A nanobody against the CapF C-terminal domain

The target is a CapF C-terminal domain-containing capsular polysaccharide assembling protein from Alphaproteobacteria: MIIKDIKKNFEDDRGIITDIITKERIDYVTIITNKKGAIRGNHYHKETIQYLYVLEGSILVASQFEGKEIEKKILNAGSLLFNEAYERHAIKSMEDSKLLILTRGLRGGKDYESDTYKLASPLIT

The starting binder is a nanobody: QVQLVESGGGLVQAGGTLKLSCAASGSIDDFASMAWYRQAPGKQRELVASIISKDYKVYADSVKGRFTISKDNAENTLYLRMNSLKPEDTAVYYCKAIDTWSTNLDSYWGQGTQVTVSS

Residues are numbered sequentially along each chain, not by an antibody scheme. All structures and outcomes here are computed predictions, not measurements.

The site combines strands and loops. The binder's CDR3 runs along target K4 to K7 and D19 to E24, and reaches hydrophobic target residues I2, L80 and F82. CDR2 and the framework cover target F65 and E84 to Y86, with salt bridges to target K46 and E66. Substitutions always refer to the binder, and each design is compared with the current lead, initially the starting nanobody.

The first design combines Y56->V, K96->I and S107->D. Y56 rests against target F65 and K68 and hydrogen-bonds to the E66 backbone, K96 forms a salt bridge with target E24, and S107 shares a backbone hydrogen bond with target T22. Predicted affinity falls sharply. No reliable binding arrangement emerges, so there are no new contacts to read. Removing a positive charge and adding a negative one near target E24 may be costly, but no substitution is isolated.

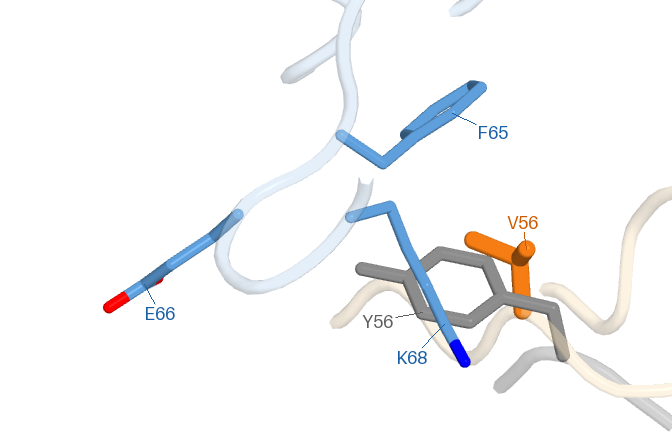
Y56->V beside target F65, E66 and K68, with the old side chain gray, the new one orange and target residues blue. In every panel, a dashed line is a polar contact in that particular model; the text follows the consensus of the predictions, so the two can differ.

Next comes N104->R, where the asparagine lies against target D19 and I20. This is a much better predicted binder and becomes the current lead. The arginine keeps both contacts and reaches target T22. Elsewhere, binder I52 gains target I2 and E84, and W109 hydrogen-bonds to the target K23 backbone. The longer side chain probably covers more surface, and its charge may suit acidic D19, although no salt bridge is seen.

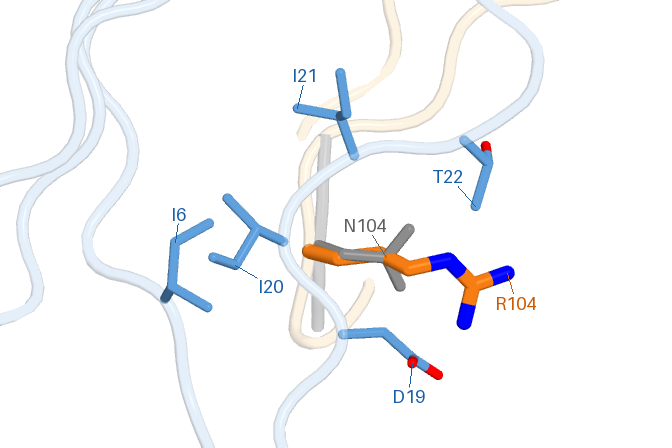
N104->R with target I6 and D19 to T22.

T103->I replaces a threonine that touches target K7 and shares a backbone hydrogen bond with it. Predicted affinity falls. The isoleucine retains both interactions and adds target N9, but binder I52 loses target I2, and T100 loses its packing against target K4. In this background, those losses may outweigh the local gain.

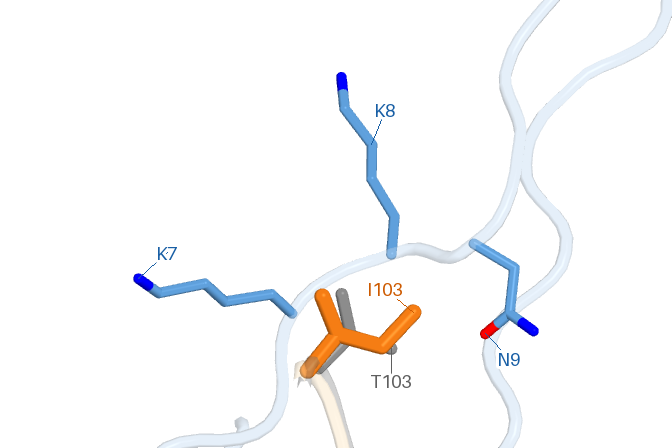
T103->I with target K7, K8 and N9.

S107->F changes the serine whose backbone bonds to target T22. The substitution is predicted to weaken binding greatly. The ring meets target I21, E24 and Y51, but the backbone bond disappears, as do binder T100's packing against target K4 and W109's bond to target K23. Its bulk probably shifts CDR3, so the added contacts come at a price.

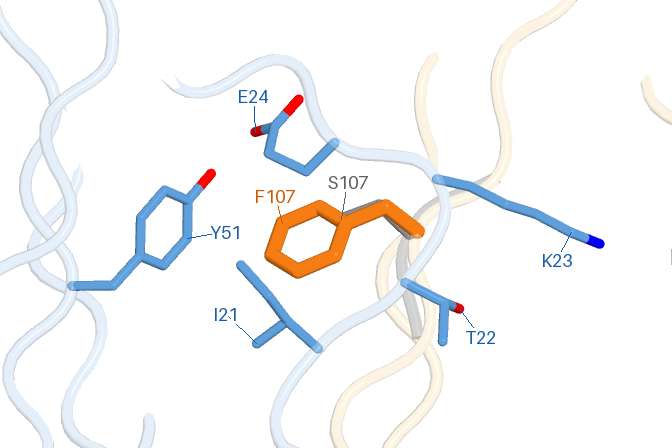
S107->F with target I21 to E24 and Y51.

Another design joins S33->L, W101->G and S107->F. S33 only grazes target I2, W101 only grazes target K4, and S107 has its backbone bond to target T22. The result is a poorer predicted binder. L33 settles against target I2 and E84, G101 stays marginal, and F107 repeats its earlier exchange of contacts. The drop is smaller than with F107 alone, suggesting that one or both companions compensate in part.

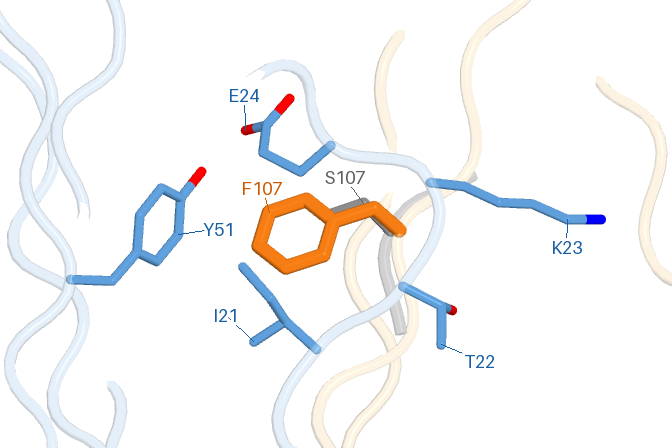
S107->F, in the design with L33 and G101, beside target I21 to E24 and Y51.

S33->L and S107->F are then combined with Y56->T. In the current lead, S33 skims target I2, S107 bonds to target T22, and Y56 contacts target F65 and K68. Predicted affinity falls. L33 reaches target I2, F82 and E84, T56 keeps only F65, and F107 sits as before, while binder K96 loses its salt bridge. Both milder declines with F107 include L33, which hints at useful hydrophobic packing there without proving it.

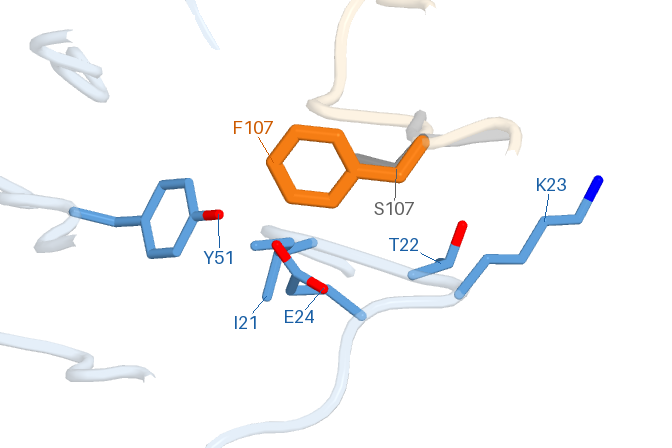
S107->F, in the design with L33 and T56, beside target I21 to E24 and Y51.

The next design carries T103->I, D106->L and S107->F. T103 contacts target K7, while D106 and S107 both hydrogen-bond to target T22. It is a far poorer predicted binder. I103 and L106 hardly reach the target, F107 lies against target I21 and Y51, and binder R104 loses target D19, I20 and T22. Together, the substitutions appear to pull this part of CDR3 away.

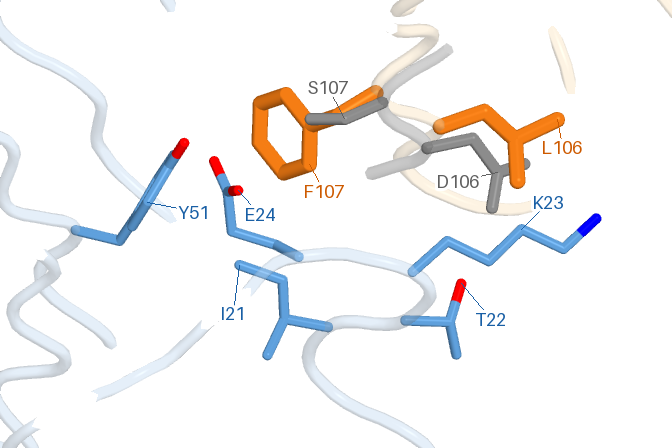
S107->F and D106->L with target I21 to E24 and Y51.

I52->Q, D106->Y and Y108->E come together. I52 nestles against target I2, F65 and E84, D106 bonds to target T22, and Y108 brushes target K23. Predicted affinity drops steeply, and the nanobody binds in a different pose. Q52 touches target F65 and bonds to the A85 backbone, while Y106 and E108 find no stable partner. Losing a hydrophobic contact and a polar anchor could each contribute.

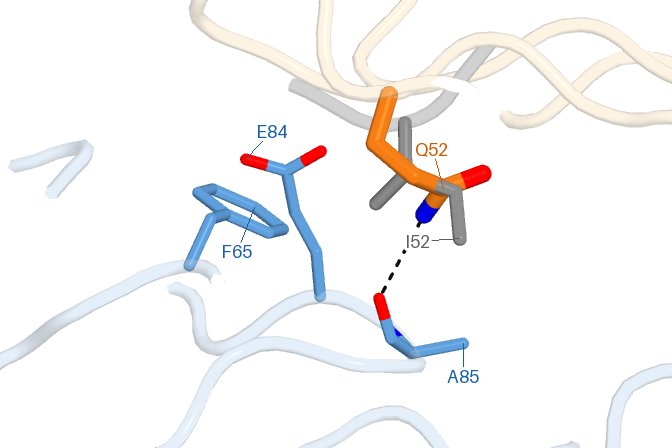
I52->Q with target F65, E84 and A85, the old binder superimposed on the new pose.

A32->L enlarges a CDR1 residue that contacts target I2. This is predicted to weaken binding. The leucine gains no new partner, while binder T100 loses packing against target K4 and L105 loses target I21. The extra volume may nudge CDR3 aside.

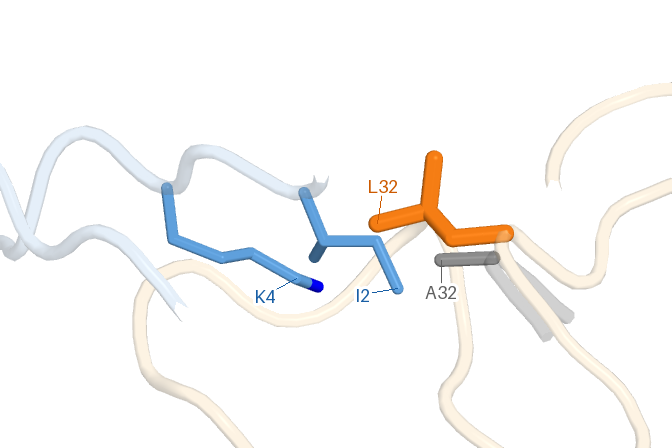
A32->L with target I2 and K4.

Y56->T, W101->G and T103->I are now tried together. Y56 contacts target F65 and K68, W101 skims target K4, and T103 lies along target K7. Predicted affinity rises, and this design, which retains R104, becomes the current lead. T56 keeps target F65, G101 remains peripheral, and I103 adds target N9 while preserving its K7 interactions. Since I103 alone lowers predicted affinity, context matters. Glycine might let the loop accommodate it, but the contacts do not settle which substitution helps.

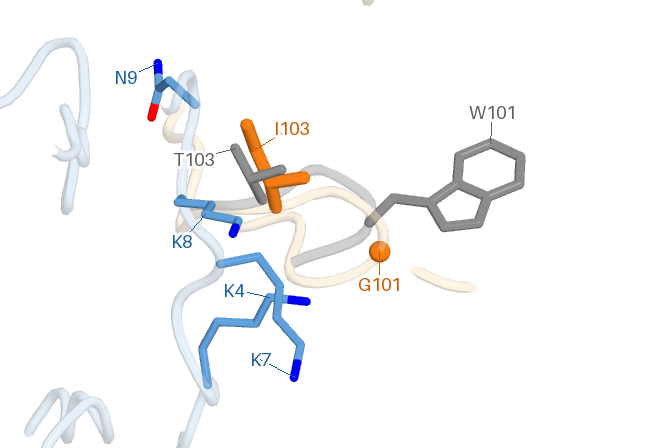
T103->I and W101->G with target K4, K7, K8 and N9.

The following design has I52->L, L105->I and D106->G. I52 contacts target I2, F65 and E84. L105 sits against target I21, Y51 and L80, with backbone bonds to I20 and T22, and D106 also bonds to target T22. The combination is predicted to weaken binding considerably. L52 retains only target F65, I105 keeps its backbone bonds and target L80 but trades I21 and Y51 for K4, and G106 loses its bond. Leucine and isoleucine branch differently, so shape may matter here alongside the missing aspartate.

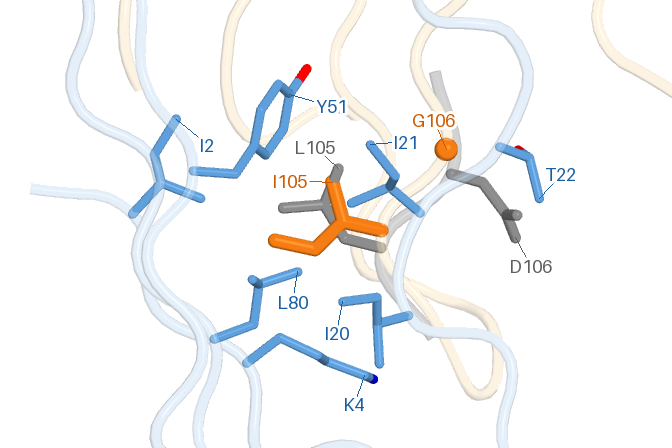
L105->I and D106->G with target I2, K4, I20 to T22, Y51 and L80.

A32->V, I52->M and V58->M alter residues touching, respectively, target I2; target I2, F65 and E84; and target F65. Predicted affinity falls. V32 keeps its partner, M52 loses target E84, and M58 adds target E84 and Y86. Binder E46 also approaches the like-charged target E47. Crowding at position 32 would agree with the leucine result, though the cause is not isolated.

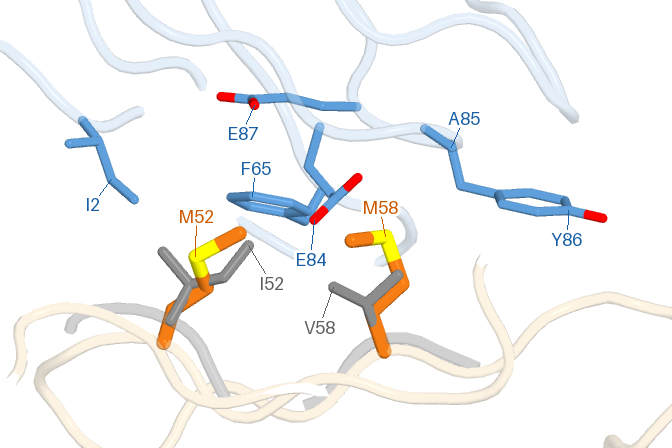
V58->M and I52->M with target I2, F65 and E84 to E87.

S102->D replaces a serine whose backbone hydrogen-bonds to target K4. Predicted affinity is essentially unchanged, and the current lead stays. The aspartate keeps that bond and forms no salt bridge, suggesting that the backbone does the work.

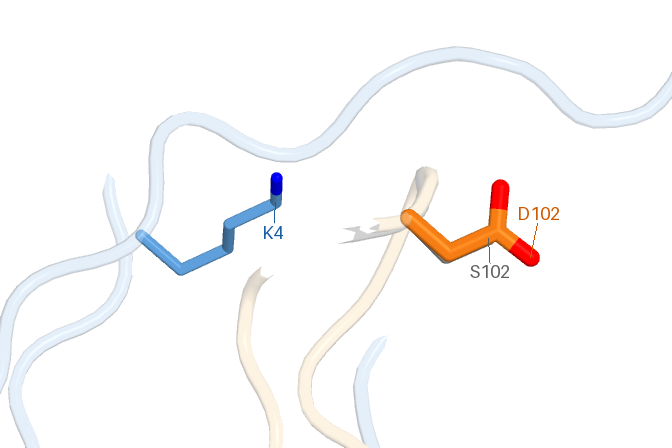
S102->D with target K4.

T100->N, D106->L and S107->F form another design. T100 lies against target K4 and bonds to it through its backbone, D106 bonds to target T22, and S107 now only brushes target T22, K23 and Y51. This is a much poorer predicted binder. N100 adds hydrogen bonds to target I3 and K4, but L106 has no lasting contact, F107 again meets target I21, E24 and Y51, and binder I52 and I103 lose contacts. With little serine contact to lose, the ring's bulk and the missing aspartate are plausible causes.

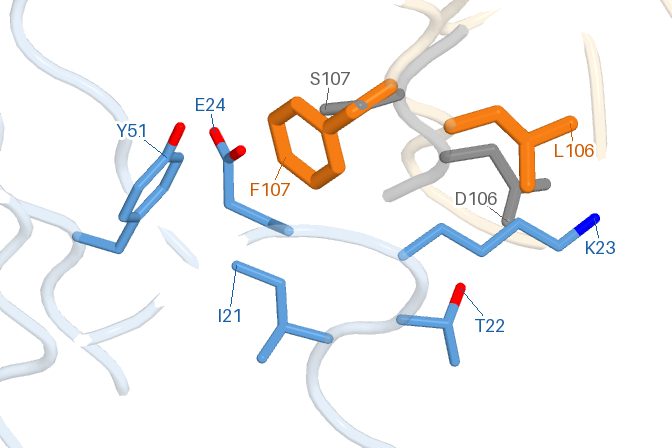
S107->F and D106->L, in the design with N100, beside target I21 to E24 and Y51.

L105->Y changes the leucine seated against target I21, Y51 and L80 and backbone-bonded to I20 and T22. Predicted affinity falls sharply. The tyrosine keeps all of these and adds target F82, but neighbouring binder residues I103 and R104 lose packing against target K7 and I20, respectively. The ring is probably too large to fit without displacing the loop.

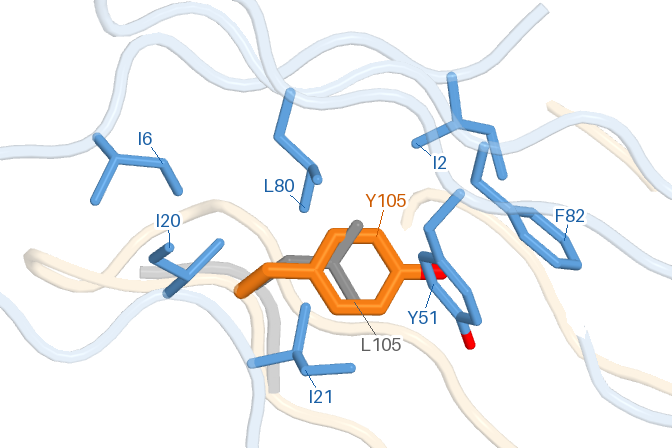
L105->Y with target I2, I6, I20, I21, Y51, L80 and F82.

Y59->F removes the hydroxyl from a residue at the fringe of target Y86. Predicted binding holds about level, leaving the current lead in place. The phenylalanine is equally peripheral, so the hydroxyl probably contributes little.

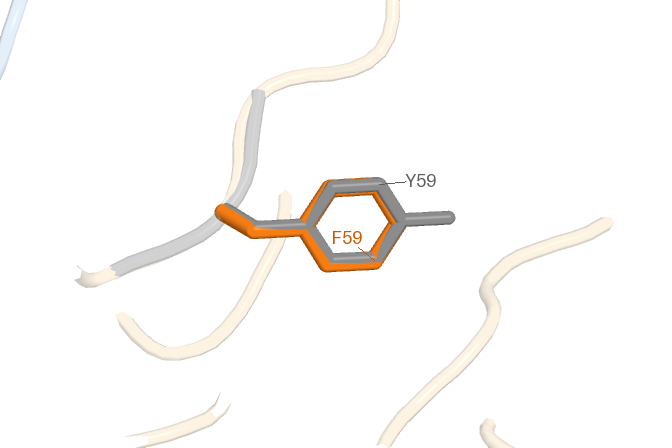
Y59->F, with no target residue close enough to be drawn.

S102->E revisits the serine backbone-bonded to target K4. It is neither a better nor a poorer predicted binder, and is not kept. Like aspartate, glutamate preserves the backbone bond without forming a salt bridge, so a nearby lysine evidently does not guarantee a reward for negative charge.

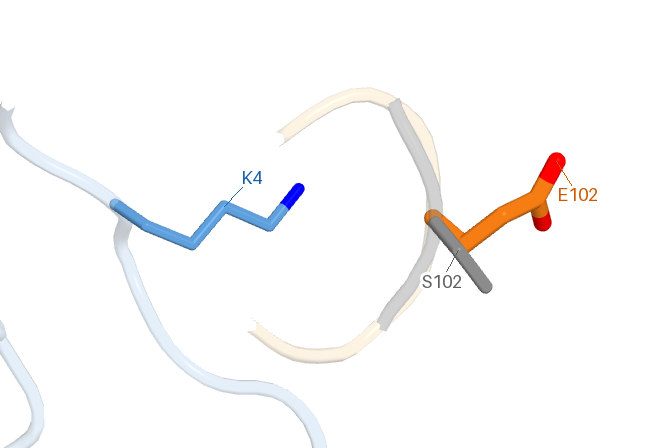
S102->E with target K4.

The best design carries Y56->T, W101->G, T103->I and N104->R. It is a far better predicted binder than the start, with a confidently modelled interface: QVQLVESGGGLVQAGGTLKLSCAASGSIDDFASMAWYRQAPGKQRELVASIISKDTKVYADSVKGRFTISKDNAENTLYLRMNSLKPEDTAVYYCKAIDTGSIRLDSYWGQGTQVTVSS

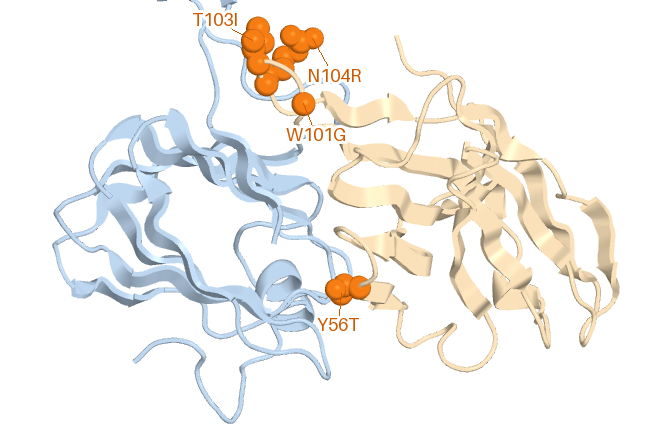
The final complex, with the target pale blue, the binder pale orange and side chains that differ from the start as orange spheres.

Against this target, the predictions favor a CDR3 that lies closely along target K4 to K7 and D19 to T22, held by backbone hydrogen bonds from binder positions 100, 102, 103 and 105. They favor long, positively charged arginine at 104, the clearest single gain, and leucine at 105 against target I21, Y51 and L80. Small residues suit 32 and 107, while I103 is favored only in the company of T56 and G101. Position 102 tolerates serine or an acid, and 59 tyrosine or phenylalanine.

The predictions also favor keeping hydrophobic I52 against target I2 and F65, D106 bonded to target T22, and K96 paired with target E24, though these are changed only in combinations. The framework contacts with target K46, E66 and E84 to Y86 persist in the best design but are never tested directly. The main things to avoid are aromatic bulk at 105 or 107 and a larger side chain at 32, all of which tend to cost contacts elsewhere in the modelled interface.